# A nanobody against a DUF222 domain-containing protein

The target was a DUF222 domain-containing protein from Mycobacteriales, and the sequence used may represent a single domain. The site combined helical surfaces with loops rich in acidic side chains.

Target sequence: MTSDANTDRVGGEPRELLLRAIACITITRDRGGGGILSGKLPQELAEPFTRALMRIEAELLLHDADLFTATSGETRTQSERRADAFTAMILRLDD

Starting nanobody: QVQLVESGGGLVQAGDSLRLSCAASGRFRLVYRMGWFRQAPGKERERVASINKRRGKTDYADSVKGRFTISRDNAKRTLYLQMNTLKPEDTAVYYCAAKLILSRAYWGQGTQVTVSS

A model of the two together, with the target as the first chain:
Amino acid sequence: MTSDANTDRVGGEPRELLLRAIACITITRDRGGGGILSGKLPQELAEPFTRALMRIEAELLLHDADLFTATSGETRTQSERRADAFTAMILRLDD
Amino acid sequence: QVQLVESGGGLVQAGDSLRLSCAASGRFRLVYRMGWFRQAPGKERERVASINKRRGKTDYADSVKGRFTISRDNAKRTLYLQMNTLKPEDTAVYYCAAKLILSRAYWGQGTQVTVSS
Repeated sequence: MTSDANTDRVGGEPRELLLRAIACITITRDRGGGGILSGKLPQELAEPFTRALMRIEAELLLHDADLFTATSGETRTQSERRADAFTAMILRLDD
Repeated sequence: QVQLVESGGGLVQAGDSLRLSCAASGRFRLVYRMGWFRQAPGKERERVASINKRRGKTDYADSVKGRFTISRDNAKRTLYLQMNTLKPEDTAVYYCAAKLILSRAYWGQGTQVTVSS
């Protein structure tokens, strides 16, 4: 794998660091169909993971203004957007 | 990733009612918002109604408030638009749209609604 290509980044952070961060996280399903993420990240993984997540969340915020509505009542909440940012990160890493 | 197919359009007279349906397939779980849009010949596409898939909160264009009702059945992956007291100015191609968590929107092919006076 060529390590110098910009396509090796997700949310502006190296893909391999984010994959290592995800490997430290466990998902436990609850009875409501949701999930609980748990785990501990060492600093060298937590920092890039947090930056990537925040960057993706910002991307989603910029795109939440769309043709569907001008009112905030129809857009996702900040909490929902952060959860969606995590899902977006996983989907991009799965490529 | 999401396919949308509208149905229920047709030719009706002013004052009549119609119910449009939109069947969704594919990655429906990634959809967080859906809506109905319409476009009359020579005019720009406009939003008619939208609904938050997760919480069910709705929003309507002023021109249809009180006459149209958007609803969804997540188990059947179907979006509805109940159109009452139809007017000739409601004549348009009606499109179903879905917005996924990655902010990309997907559109159906449209269904024609024609309201004669």

Nothing here was measured: the structures were computed, and each change in binding reflects how a structure prediction model rated the variant's interface. Numbering runs sequentially along each chain rather than following an antibody scheme. Below, residues numbered 60 to 91 belong to the target and all others to the nanobody. Each variant was compared with its parent, the best design up to that point.

## Contacts around the target's loops

The first variant combined Arg33Lys, Ala97Leu and Ile101Met, and predicted binding was reduced. Arg33 in CDR1 had touched the target's Phe68 and Glu74. In CDR3, Ala97 had rested on Phe68, and Ile101 on Asp84 and Thr87. Charge and nonpolar character were conserved, suggesting that shape mattered, but the variant could not be placed reliably.

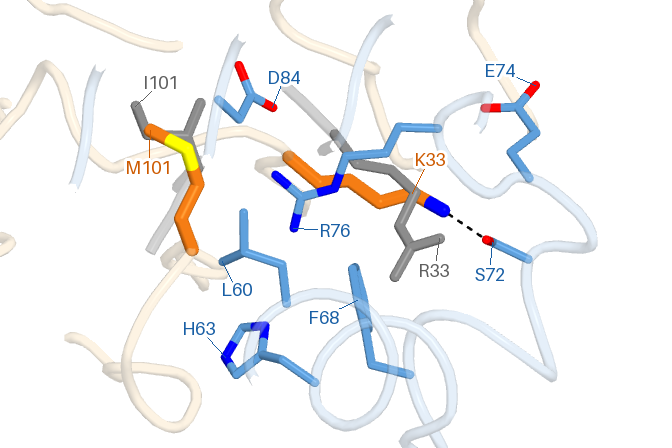
Arg33Lys and Ile101Met near Phe68, Glu74 and Asp84, with old side chains gray, new ones orange and target residues blue. Throughout, dashed lines are the polar contacts of just the one model drawn; only those that persist from model to model count as bonds in the text.

Tyr32Arg with Lys57Ser underperformed in silico. Tyr32 in CDR1 had hydrogen-bonded to the target's Asp64 and leaned on Arg76, while Lys57 in CDR2 had grazed Gly73 and Glu74. The binding mode became uncertain, and neither mutation could be singled out.

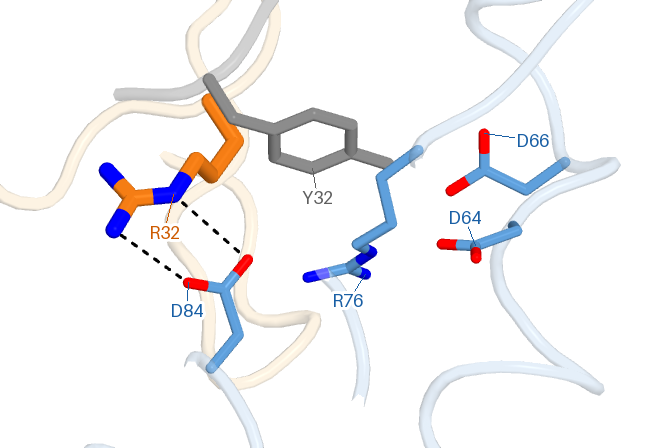
Tyr32Arg with target Asp64, Asp66 and Arg76.

Gly35Asn, Arg54Gly and Lys99Gly were together predicted to weaken binding. Arg54 in CDR2 and Lys99 in CDR3 had formed salt bridges with the target's Asp84 and Asp66, respectively, and glycine can form neither. Asparagine also added polar bulk in CDR1 beside Phe68. No dependable complex emerged to separate these effects.

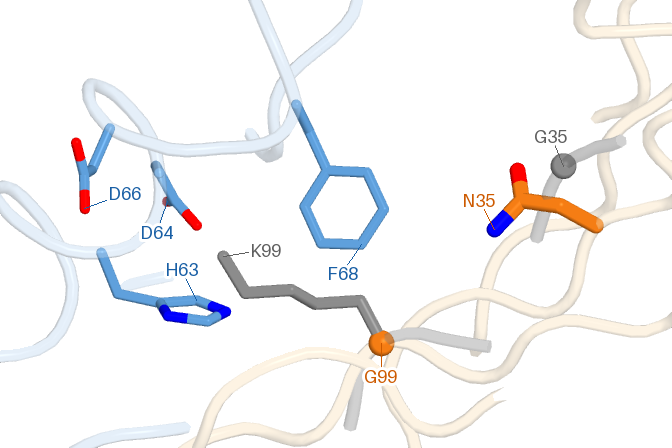
Lys99Gly and Gly35Asn with target His63, Asp66 and Phe68.

Predicted affinity decreased with Ile101Thr and Ala105Gly, both in CDR3. Threonine offered less nonpolar surface for the target's Asp84 and Thr87, and glycine removed a methyl group that had brushed Phe68. Poorer packing was plausible, although the docking was unresolved.

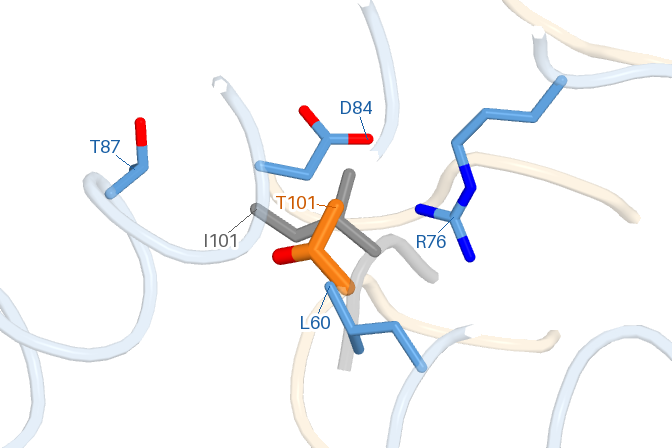
Ile101Thr with target Arg76, Asp84 and Thr87.

Ser50Trp, Thr58Pro and Ala105Leu were jointly predicted to be deleterious. Ser50 in CDR2 had hydrogen-bonded to the target's Glu74, with Thr58 nearby. A bulky indole, a backbone-restricting proline or the larger residue beside Phe68 could each have disturbed the fit, and the orientation was left in doubt.

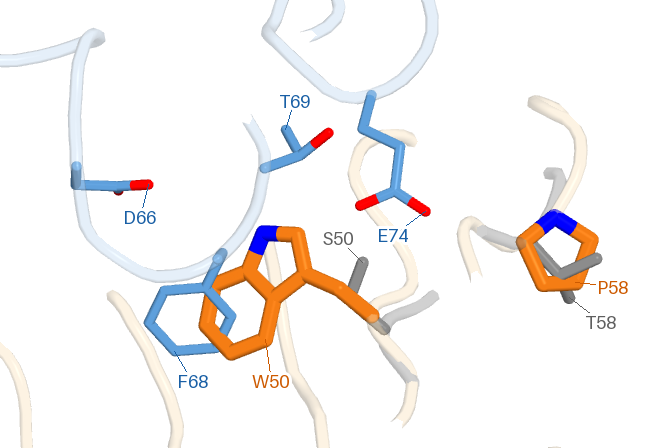
Ser50Trp and Thr58Pro, overlaid on the parent's pose, with target Phe68 and Glu74.

## Polar and charged positions in the CDRs

Ser103Arg alone reduced predicted binding. This CDR3 serine had sat against the target's His63 and hydrogen-bonded to Arg76. No convincing arrangement was found for the arginine, which may have been too long for the space or repelled by Arg76.

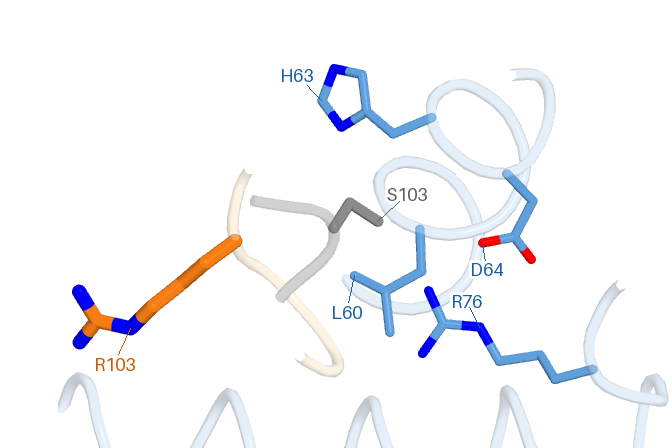
Ser103Arg, overlaid on the parent's pose, with target His63, Asp64 and Arg76.

The pairing of Tyr32Leu and Ser50Glu also underperformed in silico. Leucine could not reproduce the tyrosine's hydrogen bond to the target's Asp64, and glutamate put a negative charge where serine had bonded to Glu74. Either could account for the poorly defined complex.

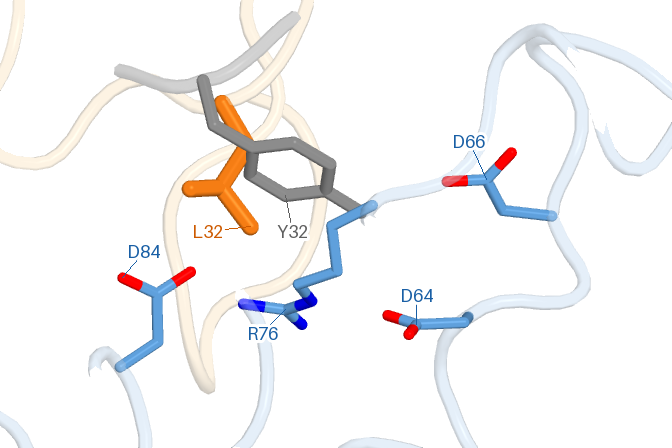
Tyr32Leu, overlaid on the parent's pose, with target Asp64 and Arg76.

Arg29Phe in CDR1 was predicted to weaken binding. Arg29 had made no persistent contact with the target, so the contacts did not explain the result or the loss of a clear binding mode.

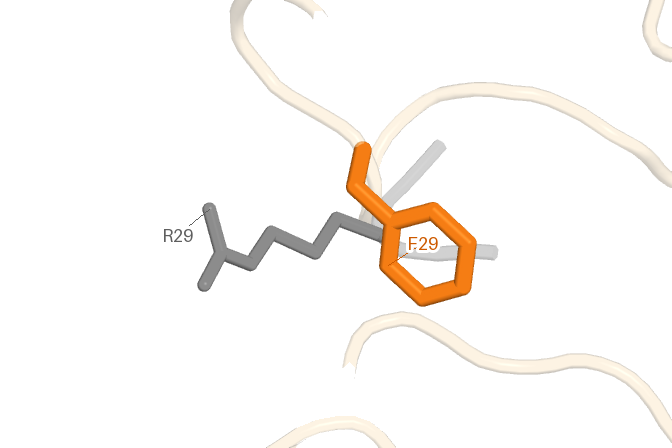
Arg29Phe, with no target residue close enough to be drawn.

With Arg55Gly in CDR2, predicted affinity decreased. Arg55 had formed a salt bridge with the target's Glu80. Removing that side chain left the docking uncertain, suggesting that the charge pair helped position the nanobody.

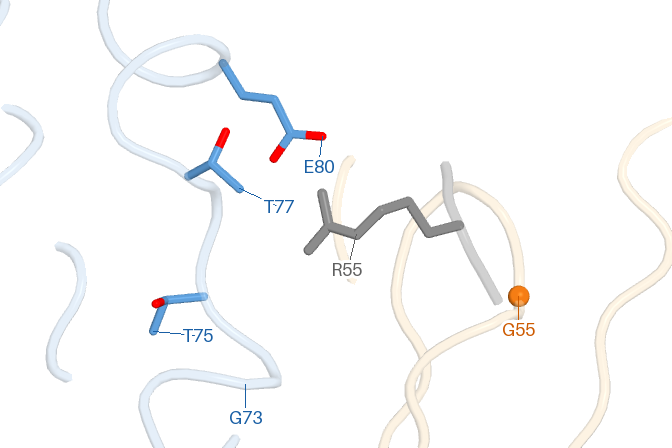
Arg55Gly, overlaid on the parent's pose, with target Thr75 and Glu80.

## Nonpolar side chains of CDR3

Ala105Ile improved predicted binding. Where alanine had only brushed the target's Phe68, isoleucine packed against the ring, probably burying more nonpolar surface. Arg55 also gained a hydrogen bond to the Thr75 backbone. Leucine at 105 had been tried only alongside other mutations, so the two isomers could not be compared directly. This variant became the parent.

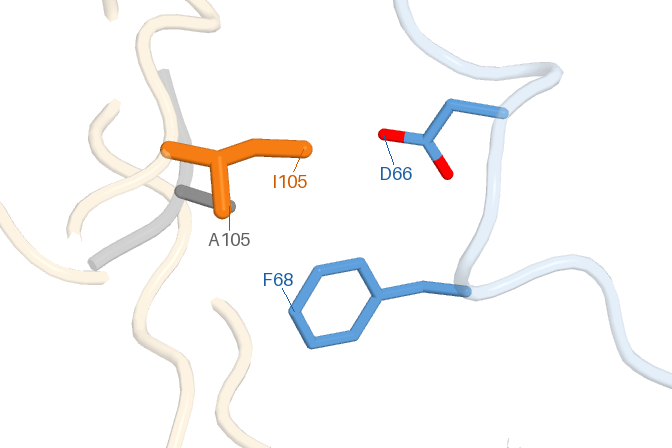
Ala105Ile with target Asp66 and Phe68.

Ile101Asn sharply reduced predicted binding. Isoleucine had packed against the target's Asp84 and Thr87 while its backbone hydrogen-bonded to Arg76. Asparagine gave no trustworthy complex, which suggested that the isoleucine's shape and nonpolar surface mattered even among polar neighbours.

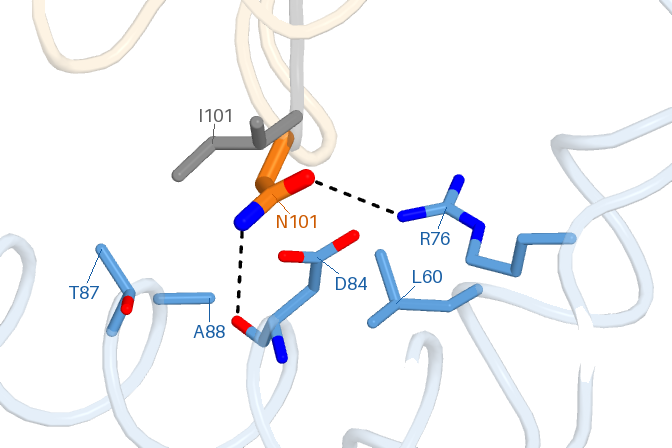
Ile101Asn with target Arg76, Asp84 and Thr87.

Ala97Ser with Ile101Pro was predicted to be strongly deleterious. Serine brought a hydroxyl to the contact with the target's Phe68, while proline removed the isoleucine side chain and constrained a backbone that had bonded to Arg76. The placement was too uncertain to tell which mattered more.

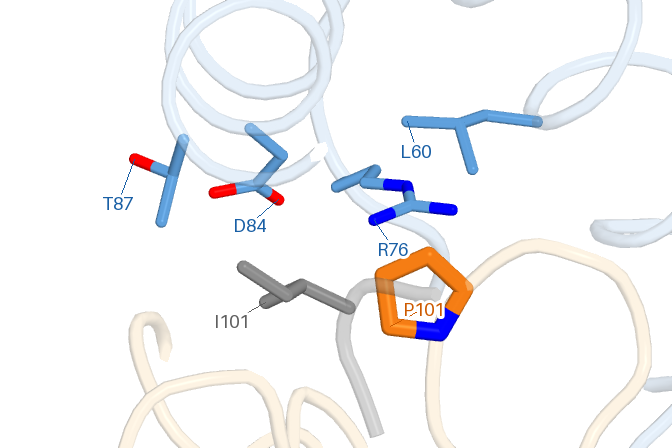
Ile101Pro, overlaid on the parent's pose, with target Arg76, Asp84 and Thr87.

## CDR1 and CDR3 near the target's Asp64

Arg33His with Ser103Asn outperformed the parent in silico. Histidine kept the contact with the target's Phe68 but gave up the salt bridges that Arg33 had made in this parent, to Asp66 and Glu74. Serine had by now only touched His63. Asparagine retained that contact and hydrogen-bonded to Asp64, Arg76 and the backbones of Leu60 and His63, while Lys99 switched its backbone partner from His63 to Asp64. A compact amide, both donor and acceptor, seemed suited to this spot, though its contribution was not isolated. Both mutations were carried forward.

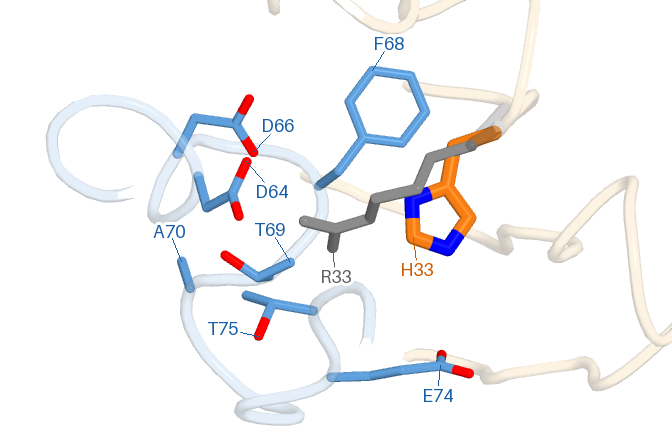
Arg33His with target Asp66, Phe68 and Glu74.

Predicted affinity decreased steeply with Phe28Thr and Lys99Ala, and no reliable pose remained. Lys99 had paired with the target's Asp66, bonded to the Asp64 backbone and lain against Phe68. Phe28 had no lasting target contact but may have supported CDR1, so the cause was ambiguous.

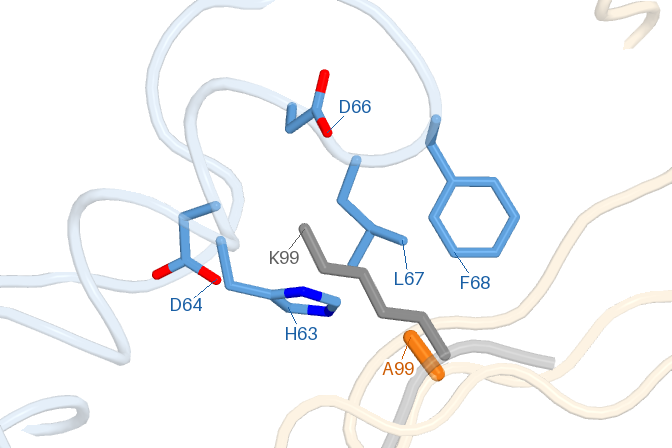
Lys99Ala with target Asp64, Asp66 and Phe68.

Tyr32Arg, Lys53Leu and Leu100Thr were together predicted to strengthen binding. Arg32 kept the tyrosine's packing on the target's Arg76 and added a salt bridge to Asp64, which may have outweighed the closeness of like charges. Positions 53 in CDR2 and 100 in CDR3 made no regular target contact before or after. Ser50 and Lys99 gained hydrogen bonds to the Phe68 and His63 backbones, respectively, while framework Trp107 lost touch with Leu67. Tyr32Arg had fared differently with Lys57Ser in the starting design, so context evidently mattered. All three mutations were kept.

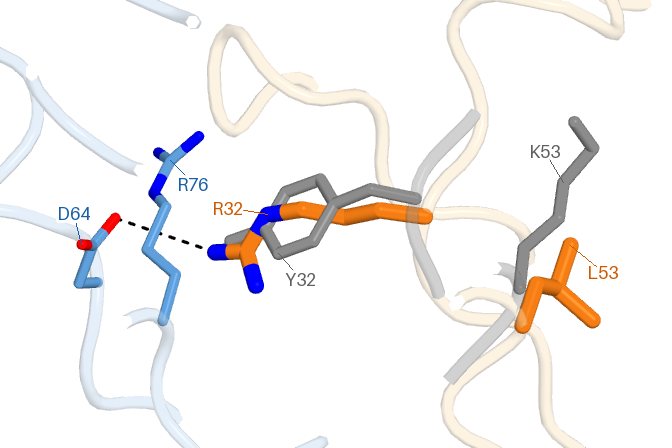
Tyr32Arg and Lys53Leu with target Asp64 and Arg76.

## Facing the target's Glu80 and Asp84

Asn52Leu with Ile101Leu greatly reduced predicted binding. Asn52 in CDR2 had packed against the target's Glu74, which leucine scarcely reached. Leu101 preserved the contacts with Arg76, Asp84 and Thr87, and Arg54 even gained a salt bridge to Glu80. The contacts did little to explain so large a drop.

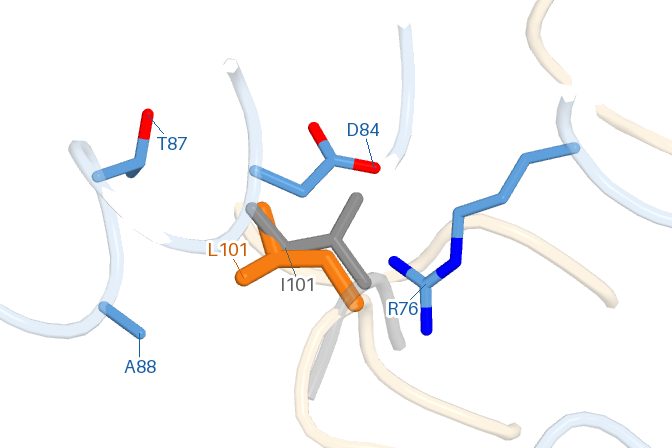
Ile101Leu with target Arg76, Asp84 and Thr87.

Arg54Gln and Arg55His together underperformed in silico. Arg54 had paired with the target's Asp84, despite lying close to Arg76, and Arg55 with Glu74 and Glu80. Neither replacement held a contact, probably because shorter, largely neutral side chains could not sustain those interactions.

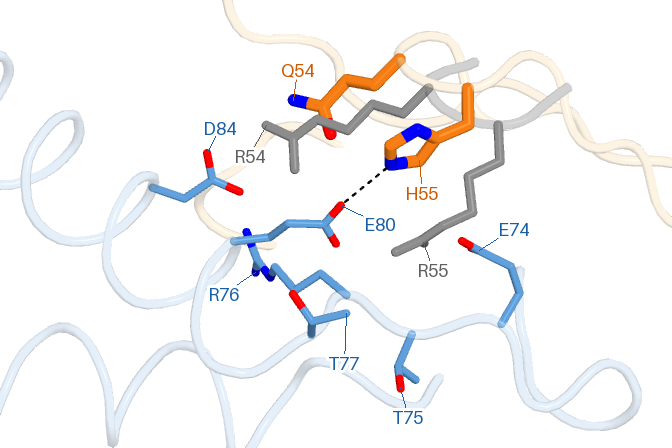
Arg55His and Arg54Gln with target Glu74, Glu80 and Asp84.

## Charges in CDR3

Lys99Glu with Asn103Lys was predicted to weaken binding severely. Glutamate placed a negative charge where lysine had paired with the target's Asp66, and a long cation replaced the amide bonded to Leu60, His63 and Asp64. Repulsion and crowding were both plausible, but no credible pose was obtained.

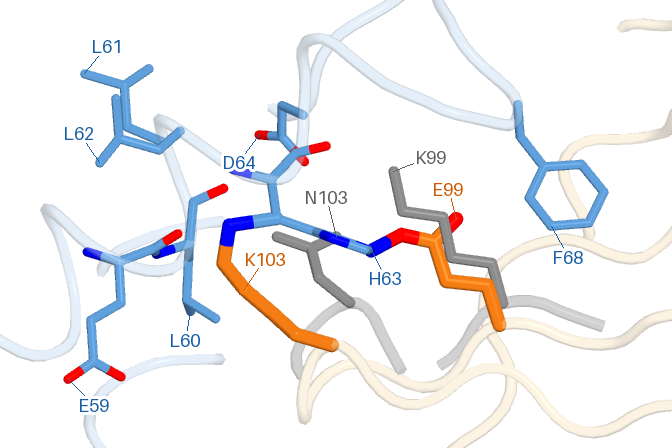
Asn103Lys and Lys99Glu with target Leu60, His63 and Asp64.

Lys99Ala with Arg104Glu was predicted to be beneficial. Alanine still packed on the target's Phe68 but lost the Asp66 salt bridge and the hydrogen bonds to the His63 and Asp64 backbones. Arg32 took over Asp66, giving up its bridge to Asp64 and its packing on Arg76, and framework Arg47 left Phe68. Position 104 had no stable target contact with either side chain. Arg32, absent when Lys99Ala was first tried, may have made the lysine dispensable, although the contacts did not clearly explain the gain. Both mutations were retained.

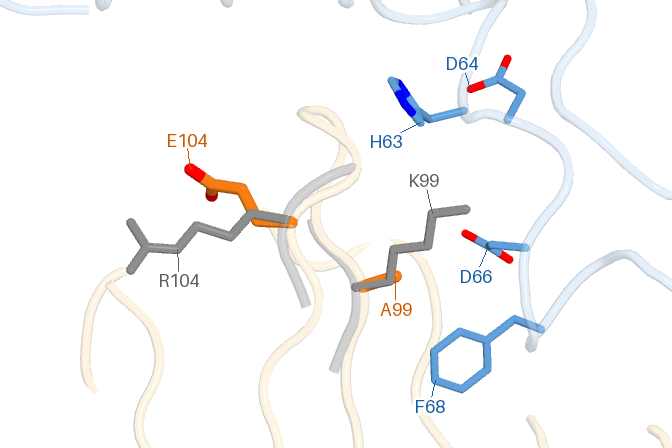
Lys99Ala and Arg104Glu with target Asp64, Asp66 and Phe68.

## What the predictions favored

That last variant was the best overall and far outperformed the starting nanobody in silico, although its modelled interface was only moderately confident. It carried Tyr32Arg, Arg33His, Lys53Leu, Lys99Ala, Leu100Thr, Ser103Asn, Arg104Glu and Ala105Ile.

Final nanobody: QVQLVESGGGLVQAGDSLRLSCAASGRFRLVRHMGWFRQAPGKERERVASINLRRGKTDYADSVKGRFTISRDNAKRTLYLQMNTLKPEDTAVYYCAAATILNEIYWGQGTQVTVSS

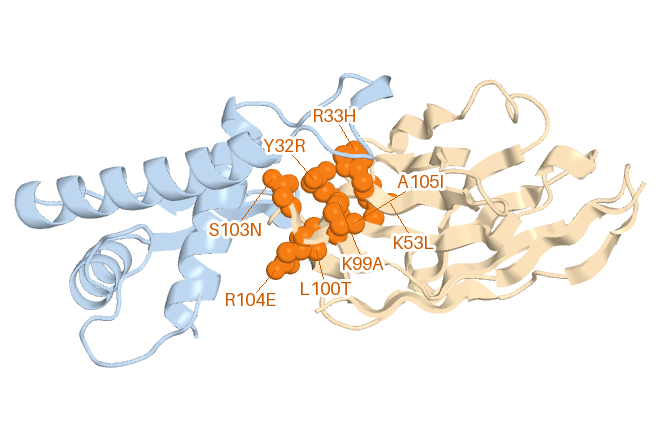
The final complex, with the target pale blue, the nanobody pale orange and side chains differing from the start as orange spheres.

The predictions favored close packing around the target's Phe68, supplied by His33, Phe37, Ser50, Ala99 and Ile105. The isoleucine at 105 was the only gain traced to a single mutation. Phe37 and Trp107 covered Leu67, while Leu102 and Leu30 met Ala88 and Leu91. Isoleucine was preferred at 101, against Asp84 and Thr87, since every variant replacing it underperformed, though only asparagine was tested alone.

Around that packing, the predictions favored long, positive side chains facing the target's acids: Arg32 for Asp66, Arg54 for Asp84, Arg55 for Glu80 and Lys57 for Glu74. Position 103 appeared to suit a compact, neutral hydrogen-bonding residue such as asparagine.

They argued against long cations at 103, stripping the charges from 54 and 55, and replacing Arg29 with phenylalanine. With less certainty, they also disfavored acidic residues at 50 or 99 and leaving the target's Asp66 without a positive partner.